User: Which surface of urease subunit gamma, from Pseudomonadota, does this minibinder cover?
The target sequence is: MDLRPFPFPLRQRGELLVDPRVEPRARLARGVKLNHPEAIALITDYVVEGARDGRSVADLMQAGAHVITKDQCMDGIPEMIHDVQVEATFPDGTKLVTVHHPIR
The starting design is: DDEAEEDDEEATPLMREFREELERLLEEGGIDVDVVFVRVQEKNPDGEDFFVVYIKTKDGKPFNLVFPDSSEESVEEDAERILKYLREN

Modelled complex:
């Protein structure tokens, strides 16, 4: 399997790159702990889909912090991620959803 | 008494410029995807805020998660690199 070069340096600032063909939910279903970019992607998708479903910003801020647990992530990941702010499209417009301390 | 507050904070000027440039290029190229901007704040002393561009195709999967090296000087170049990636995948 060949990973094609991504036009951006996918390893900018030493951050892990997420393979776009890997789904974080599928990894959790196999019992594999999430790394840093996988956790961010899963939280982001939860908020994005919730916004499209018309859930409120307040609901998503609270529920987004309960999408994944500390045990589902590799050691150290929960402590690294302080806030995740998502520009999400709701039926009535684009709004900013901030999930504080998203991994508990 | 405050009720739960909706967070309707505007995007930073850099994020807005990047979004506008990327959306323009995608429209001109006829590429139909959803683009979502994510800002991540890390707690560790060496960490800084960074932007993640979350891209979701209309057929839904797989997810594309992109970490652009964003600055005012690189916005157009970064947007063009994302466009090239989407055309090739």
């Amino acid at each position: 399997m060949d990973l094609r070069p991504f036009p951006f340096p996918l390893r900018q600032r030493g951050e892990l790159l997420v393979d776009p063909r890997v789904e974080p939910r599928a990894r959790l279903a196999r019992g594999v702990k999430l790394n840093h970019p996988e956790a961010i992607a899963l939280i982001t998708d939860y908020v994005v889909e919730g916004a499209r479903d018309g859930r409120s910003v307040a609901d998503l801020m609270q529920a987004g912090a309960h999408v994944i647990t500390k045990d589902q992530c590799m050691d150290g990941i929960p402590e690294m991620i302080h806030d995740v702010q998502v520009e999400a499209t709701f039926p009535d417009g684009t709004k900013l959803v901030t999930v504080h301390h998203p991994i508990r | 008494d405050d009720e739960a507050e909706e967070d309707d904070e505007e995007a930073t000027p850099l994020m807005r410029e990047f979004r506008e440039e990327l959306e323009r290029l995608l429209e001109e190229g006829g590429i139909d995807v959803d683009v979502v901007f994510v800002r991540v704040q890390e707690k560790n002393p060496d960490g800084e805020d960074f932007f993640v561009v979350y891209i979701k195709t209309k057929d839904g999967k797989p997810f594309n998660l992109v970490f652009p090296d964003s600055s005012e000087e690189s916005v157009e170049e970064d947007a063009e690199r994302i466009l090239k990636y989407l055309r090739e995948n």

Model: It covers an exposed strand, a neighboring helix and loops near the target's N-terminus. The binder's first strand pairs with target H82 to E87, while its sheet lies across the helix running from target H36 to R52. All structures and binding changes here are computed from predicted interfaces, with nothing measured.

User: Each step mutates the binder, starting from the best design so far. Give me a call on K56R with A79R: keep, cut, or indifferent?

Model: Cut; predicted binding worsens. Binder K56, on the second strand, forms salt bridges with target D45 and E49, while A79, on the third helix, grazes target F8. The mutant has no reliable placement. Arginine keeps the charge at 56, so added bulk at either site may be the trouble.

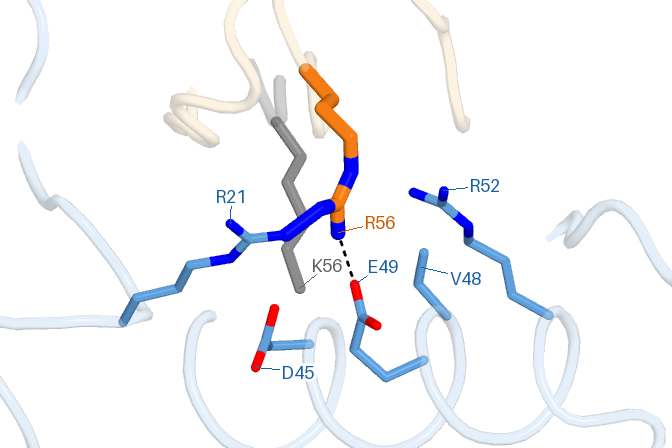
K56R is shown with target D45, E49 and R52, the old side chain in gray, the new in orange and target residues in blue. Dashes in these pictures mark polar contacts in a single prediction; the text follows the consensus of the predictions, so the two can differ.

User: Is binding lost with M15I and D78E?

Model: Yes, predicted binding declines. Binder M15, on the second helix, has no lasting target contact, and D78, on the third, rests against target F8. The mutant's position is uncertain, so contacts cannot explain the decline.

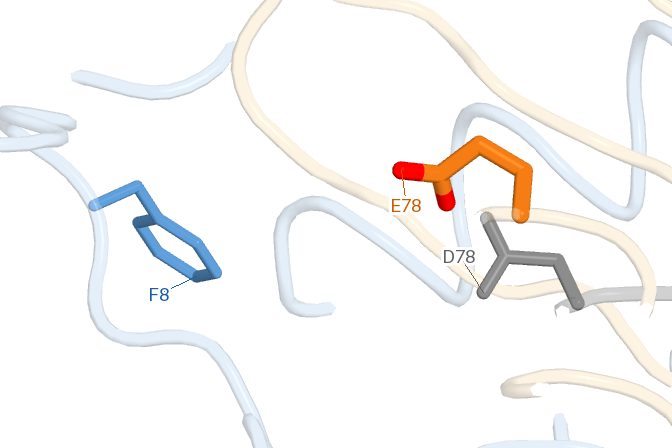
D78E is shown beside target F8.

User: In the computational model, do E9Y, R19D and D69N tighten or loosen the complex?

Model: They loosen it, leaving no dependable binding arrangement. Binder E9 has no regular partner and D69 only brushes target Q12, but R19 forms a salt bridge with target E87. Reversing that charge could turn attraction into repulsion, though this step doesn't isolate it.

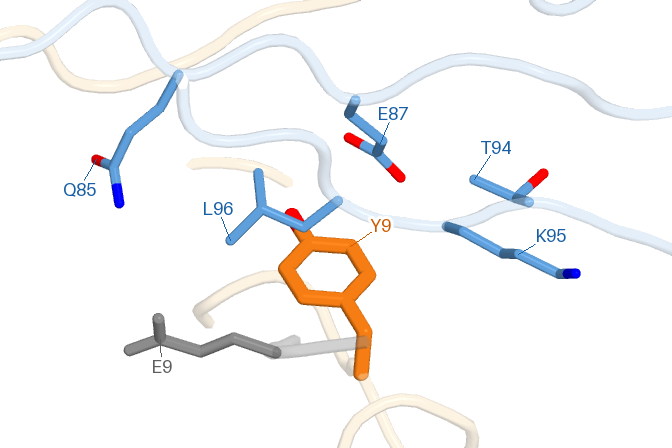
E9Y is shown near target Q85, E87 and L96.

User: Is binding preserved, improved, or reduced following K61G, A79K and R81V?

Model: Preserved, in the prediction, so the starting design stays. Binder R81, on the third helix, lies against target P7 and hydrogen-bonds to its backbone. Valine cannot make that bond and only skims target R13 and G14, while G61 and K79 find no partners. The binder shifts and its F63 meets target L16, perhaps compensating.

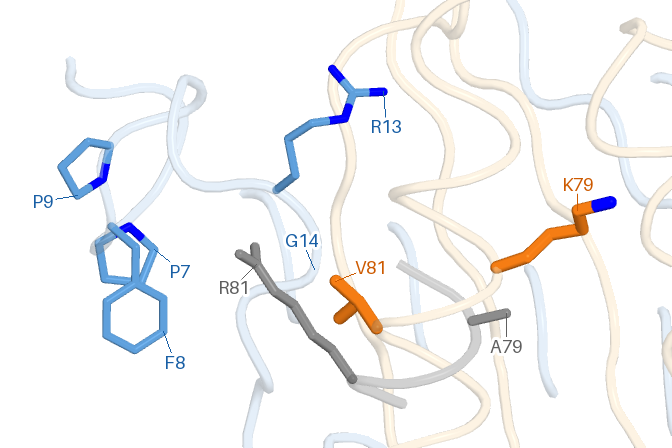
R81V and A79K are shown near target P7, F8, R13 and G14.

User: Keep, cut, or indifferent on D78H with R81M?

Model: Cut; modelled binding worsens. Both mutations alter the helix face that meets target P7 and F8, and the complex can no longer be placed with confidence. Since the previous step tolerates losing R81, suspicion leans toward D78H, without proof.

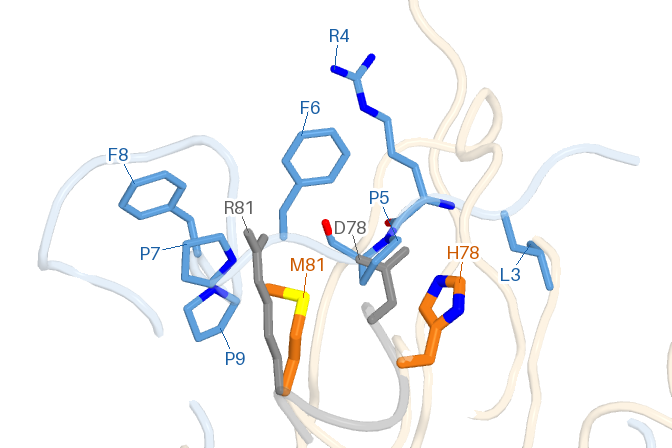
R81M and D78H are shown with target F6, P7 and F8.

User: Do E6K, V36I and R81Y cost any binding?

Model: No, predicted binding is preserved, and the start remains the best design so far. Binder position 6 stays off the interface, and I36 covers target V48 as valine does. As the binder shifts, Y81 trades the backbone hydrogen bond to target P7 for one to G14, apparently an even exchange.

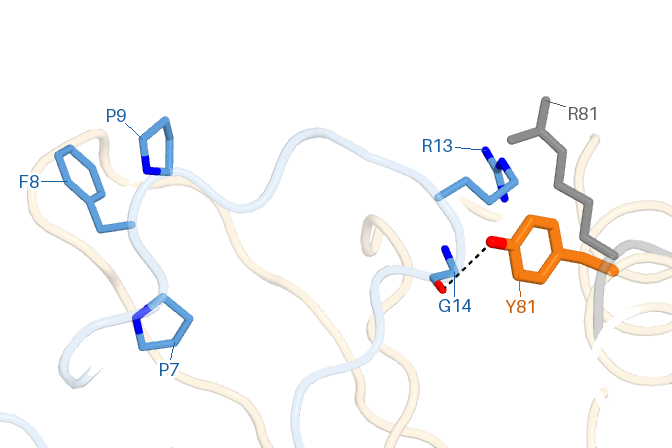
R81Y is shown near target P7, R13 and G14.

User: Do E5Y and R81L tighten or loosen the complex?

Model: Neither; modelled binding is about the same, and they are dropped. Binder position 5 has no steady partner either way. L81 leaves target P7 for R13, and the shifted third strand makes backbone hydrogen bonds with target G14 and L17. This loop seems to accept several arrangements.

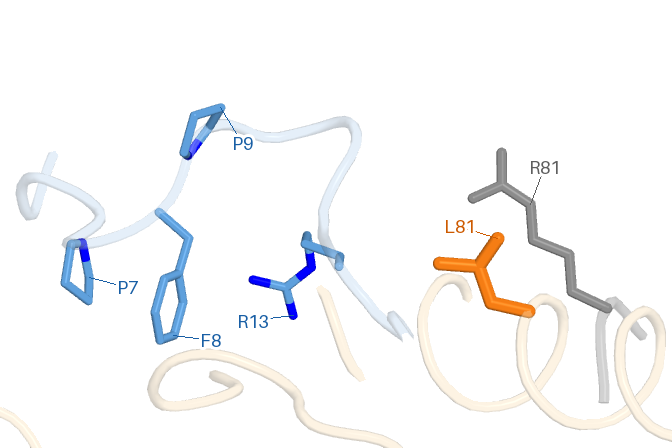
R81L is shown near target P7 and R13.

User: Is binding preserved, improved, or reduced after Q41M and K43Y?

Model: Preserved, by the prediction, so neither is carried forward. Binder 41 keeps its backbone hydrogen bonds to target H82 and D83, with methionine adding contact to D83. Just past the strand's end, binder 43 still bonds to target M80's backbone and leans on H82. Backbone pairing can survive side-chain swaps, which may explain the tolerance.

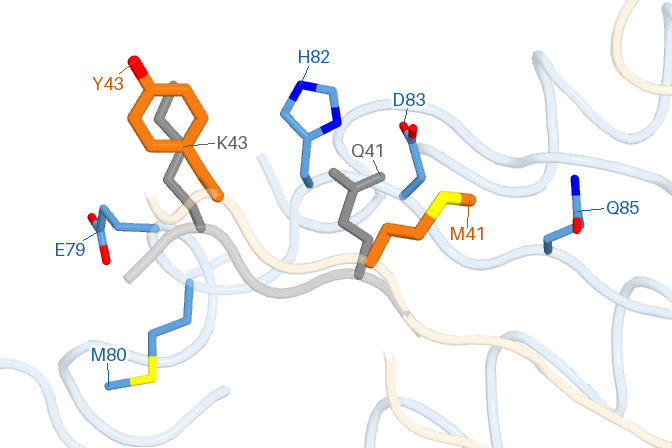
Q41M and K43Y are shown along target M80, H82 and D83.

User: What's your call on P62V with V66M?

Model: Keep; predicted binding improves greatly, making this the best design so far. On the binder's third strand, P62 lies against target P20 and R21, and V66 against F6 and F8. Afterward, V62 only brushes target V18 and P20, and M66 brushes R13, G14 and H36. The binder repositions, bringing its K43 against target E79 and M80 and its F67 against R13. Valine suits a strand better than proline, and methionine is long and flexible, so together they may allow a better overall fit.

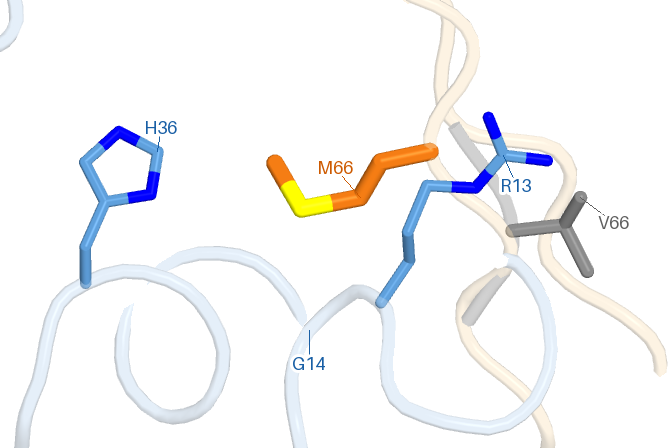
V66M is shown with target R13, G14 and H36, the old binder overlaid on the new pose.

User: Is binding lost with V36K, L65F and Y85F?

Model: No, the model predicts a gain, and all three join the best design so far. Binder 36 leaves target V48 to lie along E87, A88 and T89, hydrogen-bonding to T89, though its positive charge sits near target R52. Binder 65 and 85, lacking steady contacts since the repositioning, now both put phenyl rings against target L16. The polar bond and the hydrophobic cover could each contribute.

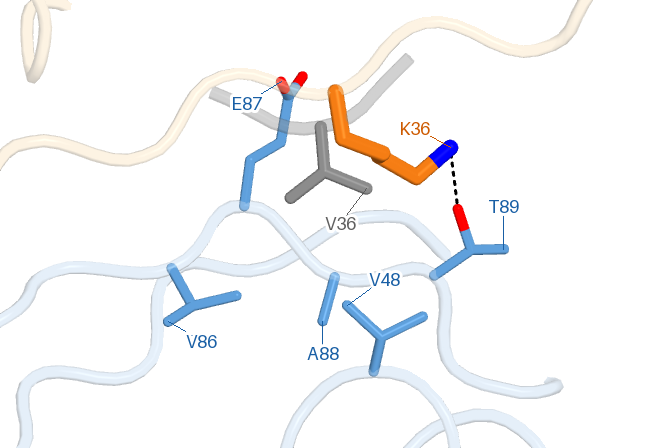
V36K is shown with target V48, E87, A88 and T89.

User: In the model, do Q41Y and E42Y tighten or loosen the complex?

Model: They loosen it. Binder Y41 keeps the backbone pairing with target H82 and D83. Y42 keeps glutamate's hydrogen bond to target H36 and contact with M80, and adds packing on H36 and I81. The contacts don't explain the loss; touching more of the target is not automatically better.

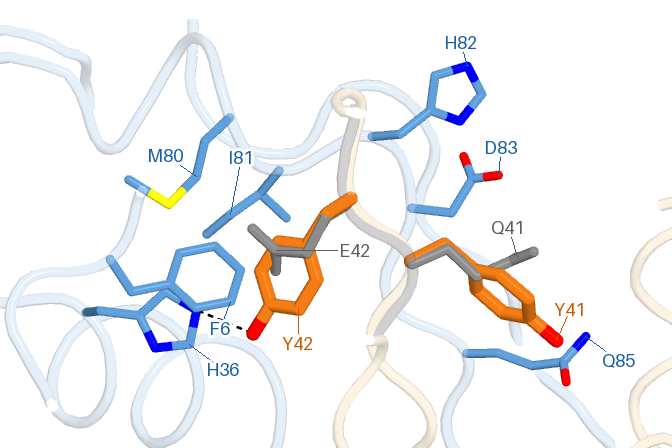
Q41Y and E42Y are shown with target H36, M80, I81, H82 and D83.

User: Is binding preserved, improved, or reduced following E10Q and F67M?

Model: Reduced, in the prediction. Binder E10, on the first helix, rests on target L96, whereas glutamine only grazes Q85. Binder F67 covers target R13 and G14, and methionine loses that hold as the binder shifts. A flat ring may suit this loop better than a flexible chain.

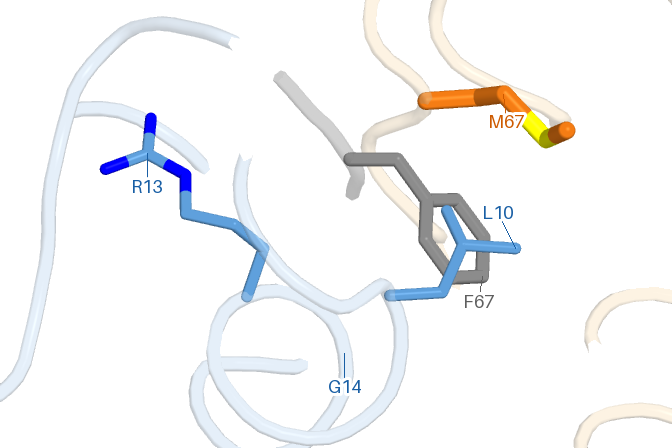
F67M is shown near target L10, R13 and G14.

User: Keep, cut, or indifferent on D8T, K43P and N64V?

Model: Cut; computed binding worsens. Binder K43 hydrogen-bonds to target H101 and to M80's backbone. Proline, with neither a backbone NH nor a polar tip, loses both bonds, and binder E42 loses its bond to target H36. V64 keeps its pairing with target L17 and adds contact with A41, while position 8 stays uninvolved. Proline is the likeliest cause.

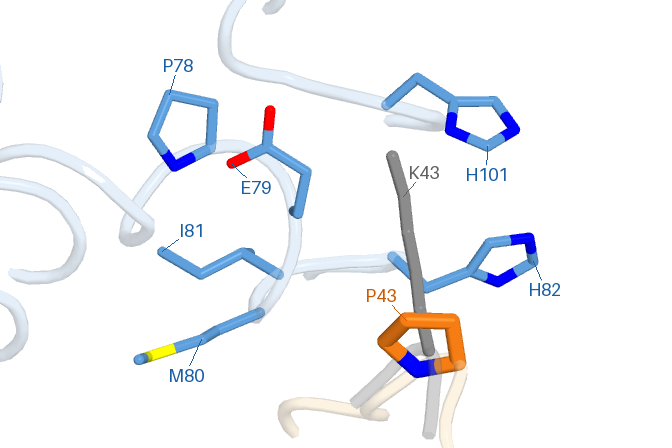
K43P is shown with target E79, M80, H82 and H101.

User: Is binding lost with R39L and Y54I?

Model: Yes, predicted binding declines sharply. Binder L39 keeps the backbone pairing with target Q85 and adds packing there. On the second strand, Y54 spans target T44 and V48, but isoleucine reaches only T44, and binder M66 loses target H36 and I40. Poorer coverage of the helix is plausible, though arginine's lost charge may matter too.

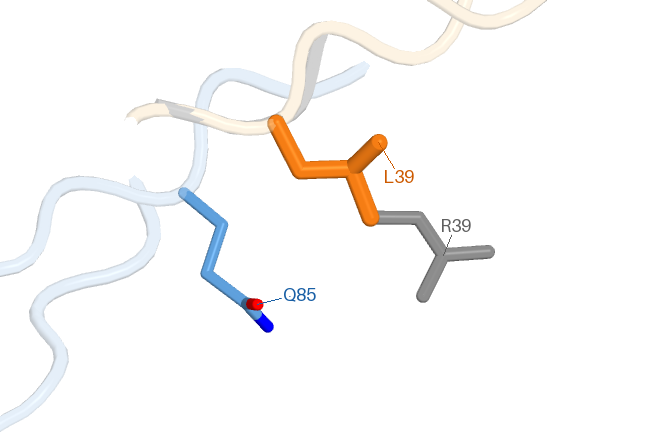
R39L is shown beside target Q85.

User: Do E10Y and F37D tighten or loosen the modelled complex?

Model: They loosen it considerably. Binder Y10 extends its contact from target L96 to Q85 and E87. D37 keeps the main-chain pairing with target E87 but loses a further hydrogen bond to it and puts a negative charge beside that glutamate. Repulsion, along with aspartate's poor fit in strands, may outweigh the added packing.

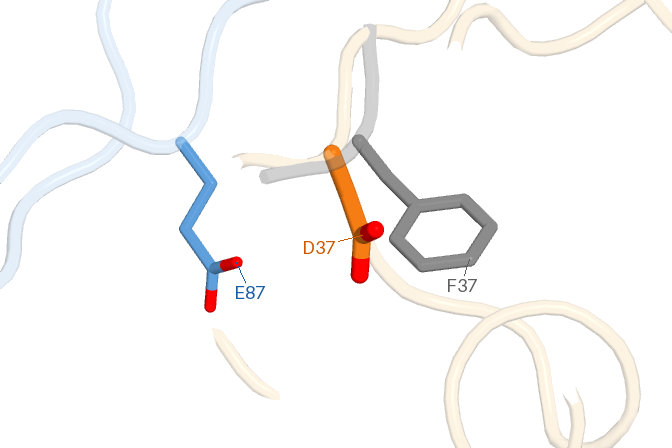
F37D is shown beside target E87.

User: Is binding preserved, improved, or reduced after Q41H and V62D?

Model: Greatly reduced, the model predicts. Binder 41 moves from target H82 and D83 to Q85 and E87, suggesting the strand pairing slips out of register. Binder V62, which in the best design so far pairs with target D19 and touches P20, loses both as aspartate. Either mutation could trigger the shift.

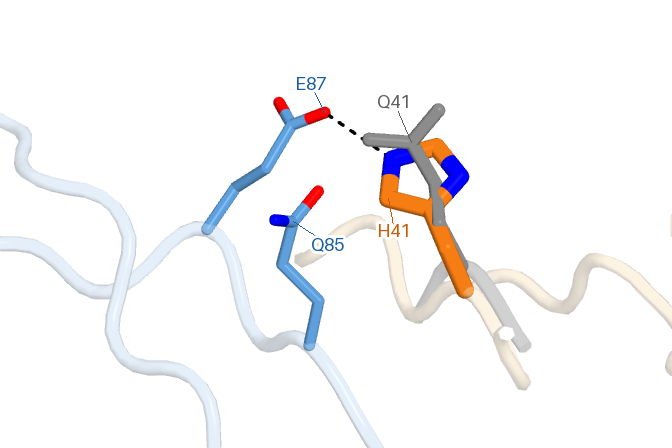
Q41H is shown with target Q85 and E87, the old binder overlaid on the new pose.

User: Give me a call on E42R with F85W.

Model: Cut; predicted binding worsens. Binder E42 hydrogen-bonds to target H36, but arginine only skims M80 and H82, and neighboring K43 loses its backbone bond to target M80. W85 gives up phenylalanine's contact with target L16. Both larger side chains seem to fit less well.

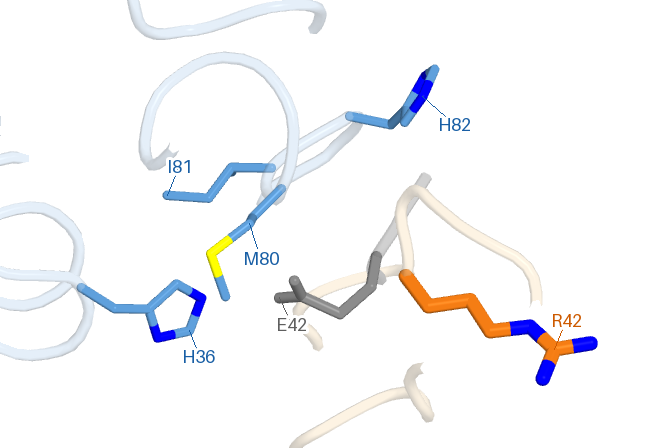
E42R is shown with target H36, M80 and H82.

User: Is binding lost with F37A and D78S?

Model: Yes, computed binding falls steeply. Binder A37 retains the main-chain pairing with target E87 but loses the additional hydrogen bond. Binder D78 now forms a salt bridge with target R13, which neutral serine cannot keep, and the binder shifts. Both replacements of F37 come with large losses, so its ring may support the strand, although neither is tested alone.

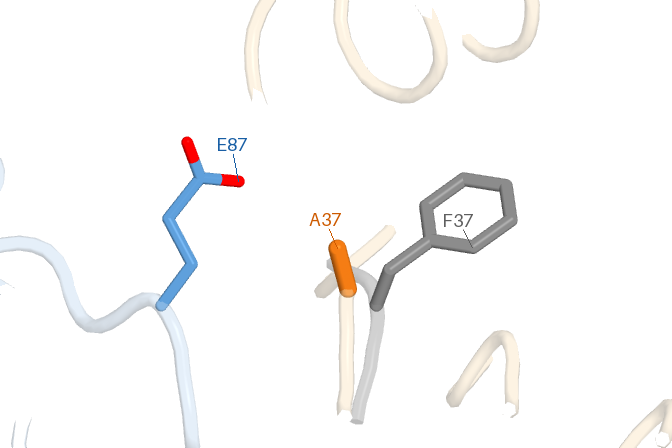
F37A is shown beside target E87.

User: In the model, do V52L and E73A tighten or loosen the complex?

Model: They tighten it, and both are kept. On the binder's second strand, V52 hardly reaches target I40, while the longer leucine settles against I40 and A41. A73 gives up a loop salt bridge to target R13. The binder shifts, bringing its Y54 against target D45 and its F63 against P20 and R21. Filling the hydrophobic gap plausibly helps, though the two mutations aren't separated.

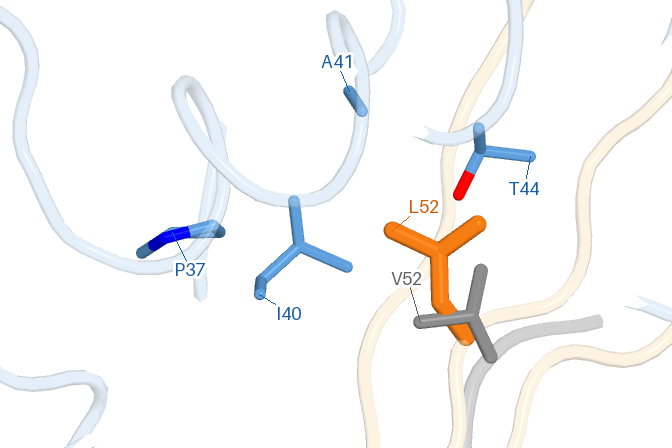
V52L is shown with target P37, I40, A41 and T44.

User: Which design is best overall, and what does this target want?

Model: The best carries V36K, V52L, P62V, L65F, V66M, E73A and Y85F. It is predicted to bind far better than the start, with a confidently modelled interface.
Its sequence is: DDEAEEDDEEATPLMREFREELERLLEEGGIDVDVKFVRVQEKNPDGEDFFLVYIKTKDGKVFNFMFPDSSEASVEEDAERILKFLREN

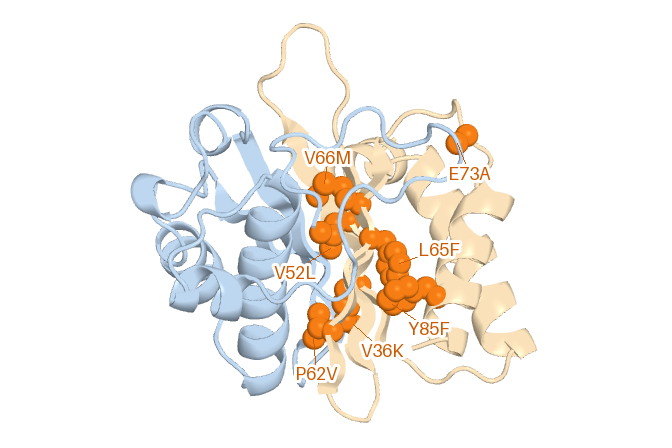
The final complex has the target in pale blue, the binder in pale orange and the side chains changed from the start as orange spheres.

The predictions favor a binder strand paired with the target's edge, with binder 37, 39, 41 and 43 hydrogen-bonding through their backbones to target E87, Q85, H82 and D83, and M80. Around it, they favor lysine at binder 36 reaching target T89, phenylalanine at 37 and glutamate at 42 bonding to target H36.

Over the target helix, they favor hydrophobic side chains with enough reach: binder L52 and M66 around target I40, and Y54 across T44, D45 and V48. Binder rings at 63, 65 and 85 cover target P20, while positive R19 and K56 meet target E87 and E49.

Since mutations always come in groups, the cautions are inferences. The predictions disfavor acids at binder 19 or 37 near target E87, aspartate at 62, proline at 43, bulkier residues at 42, and giving up Y54, F67 or D78.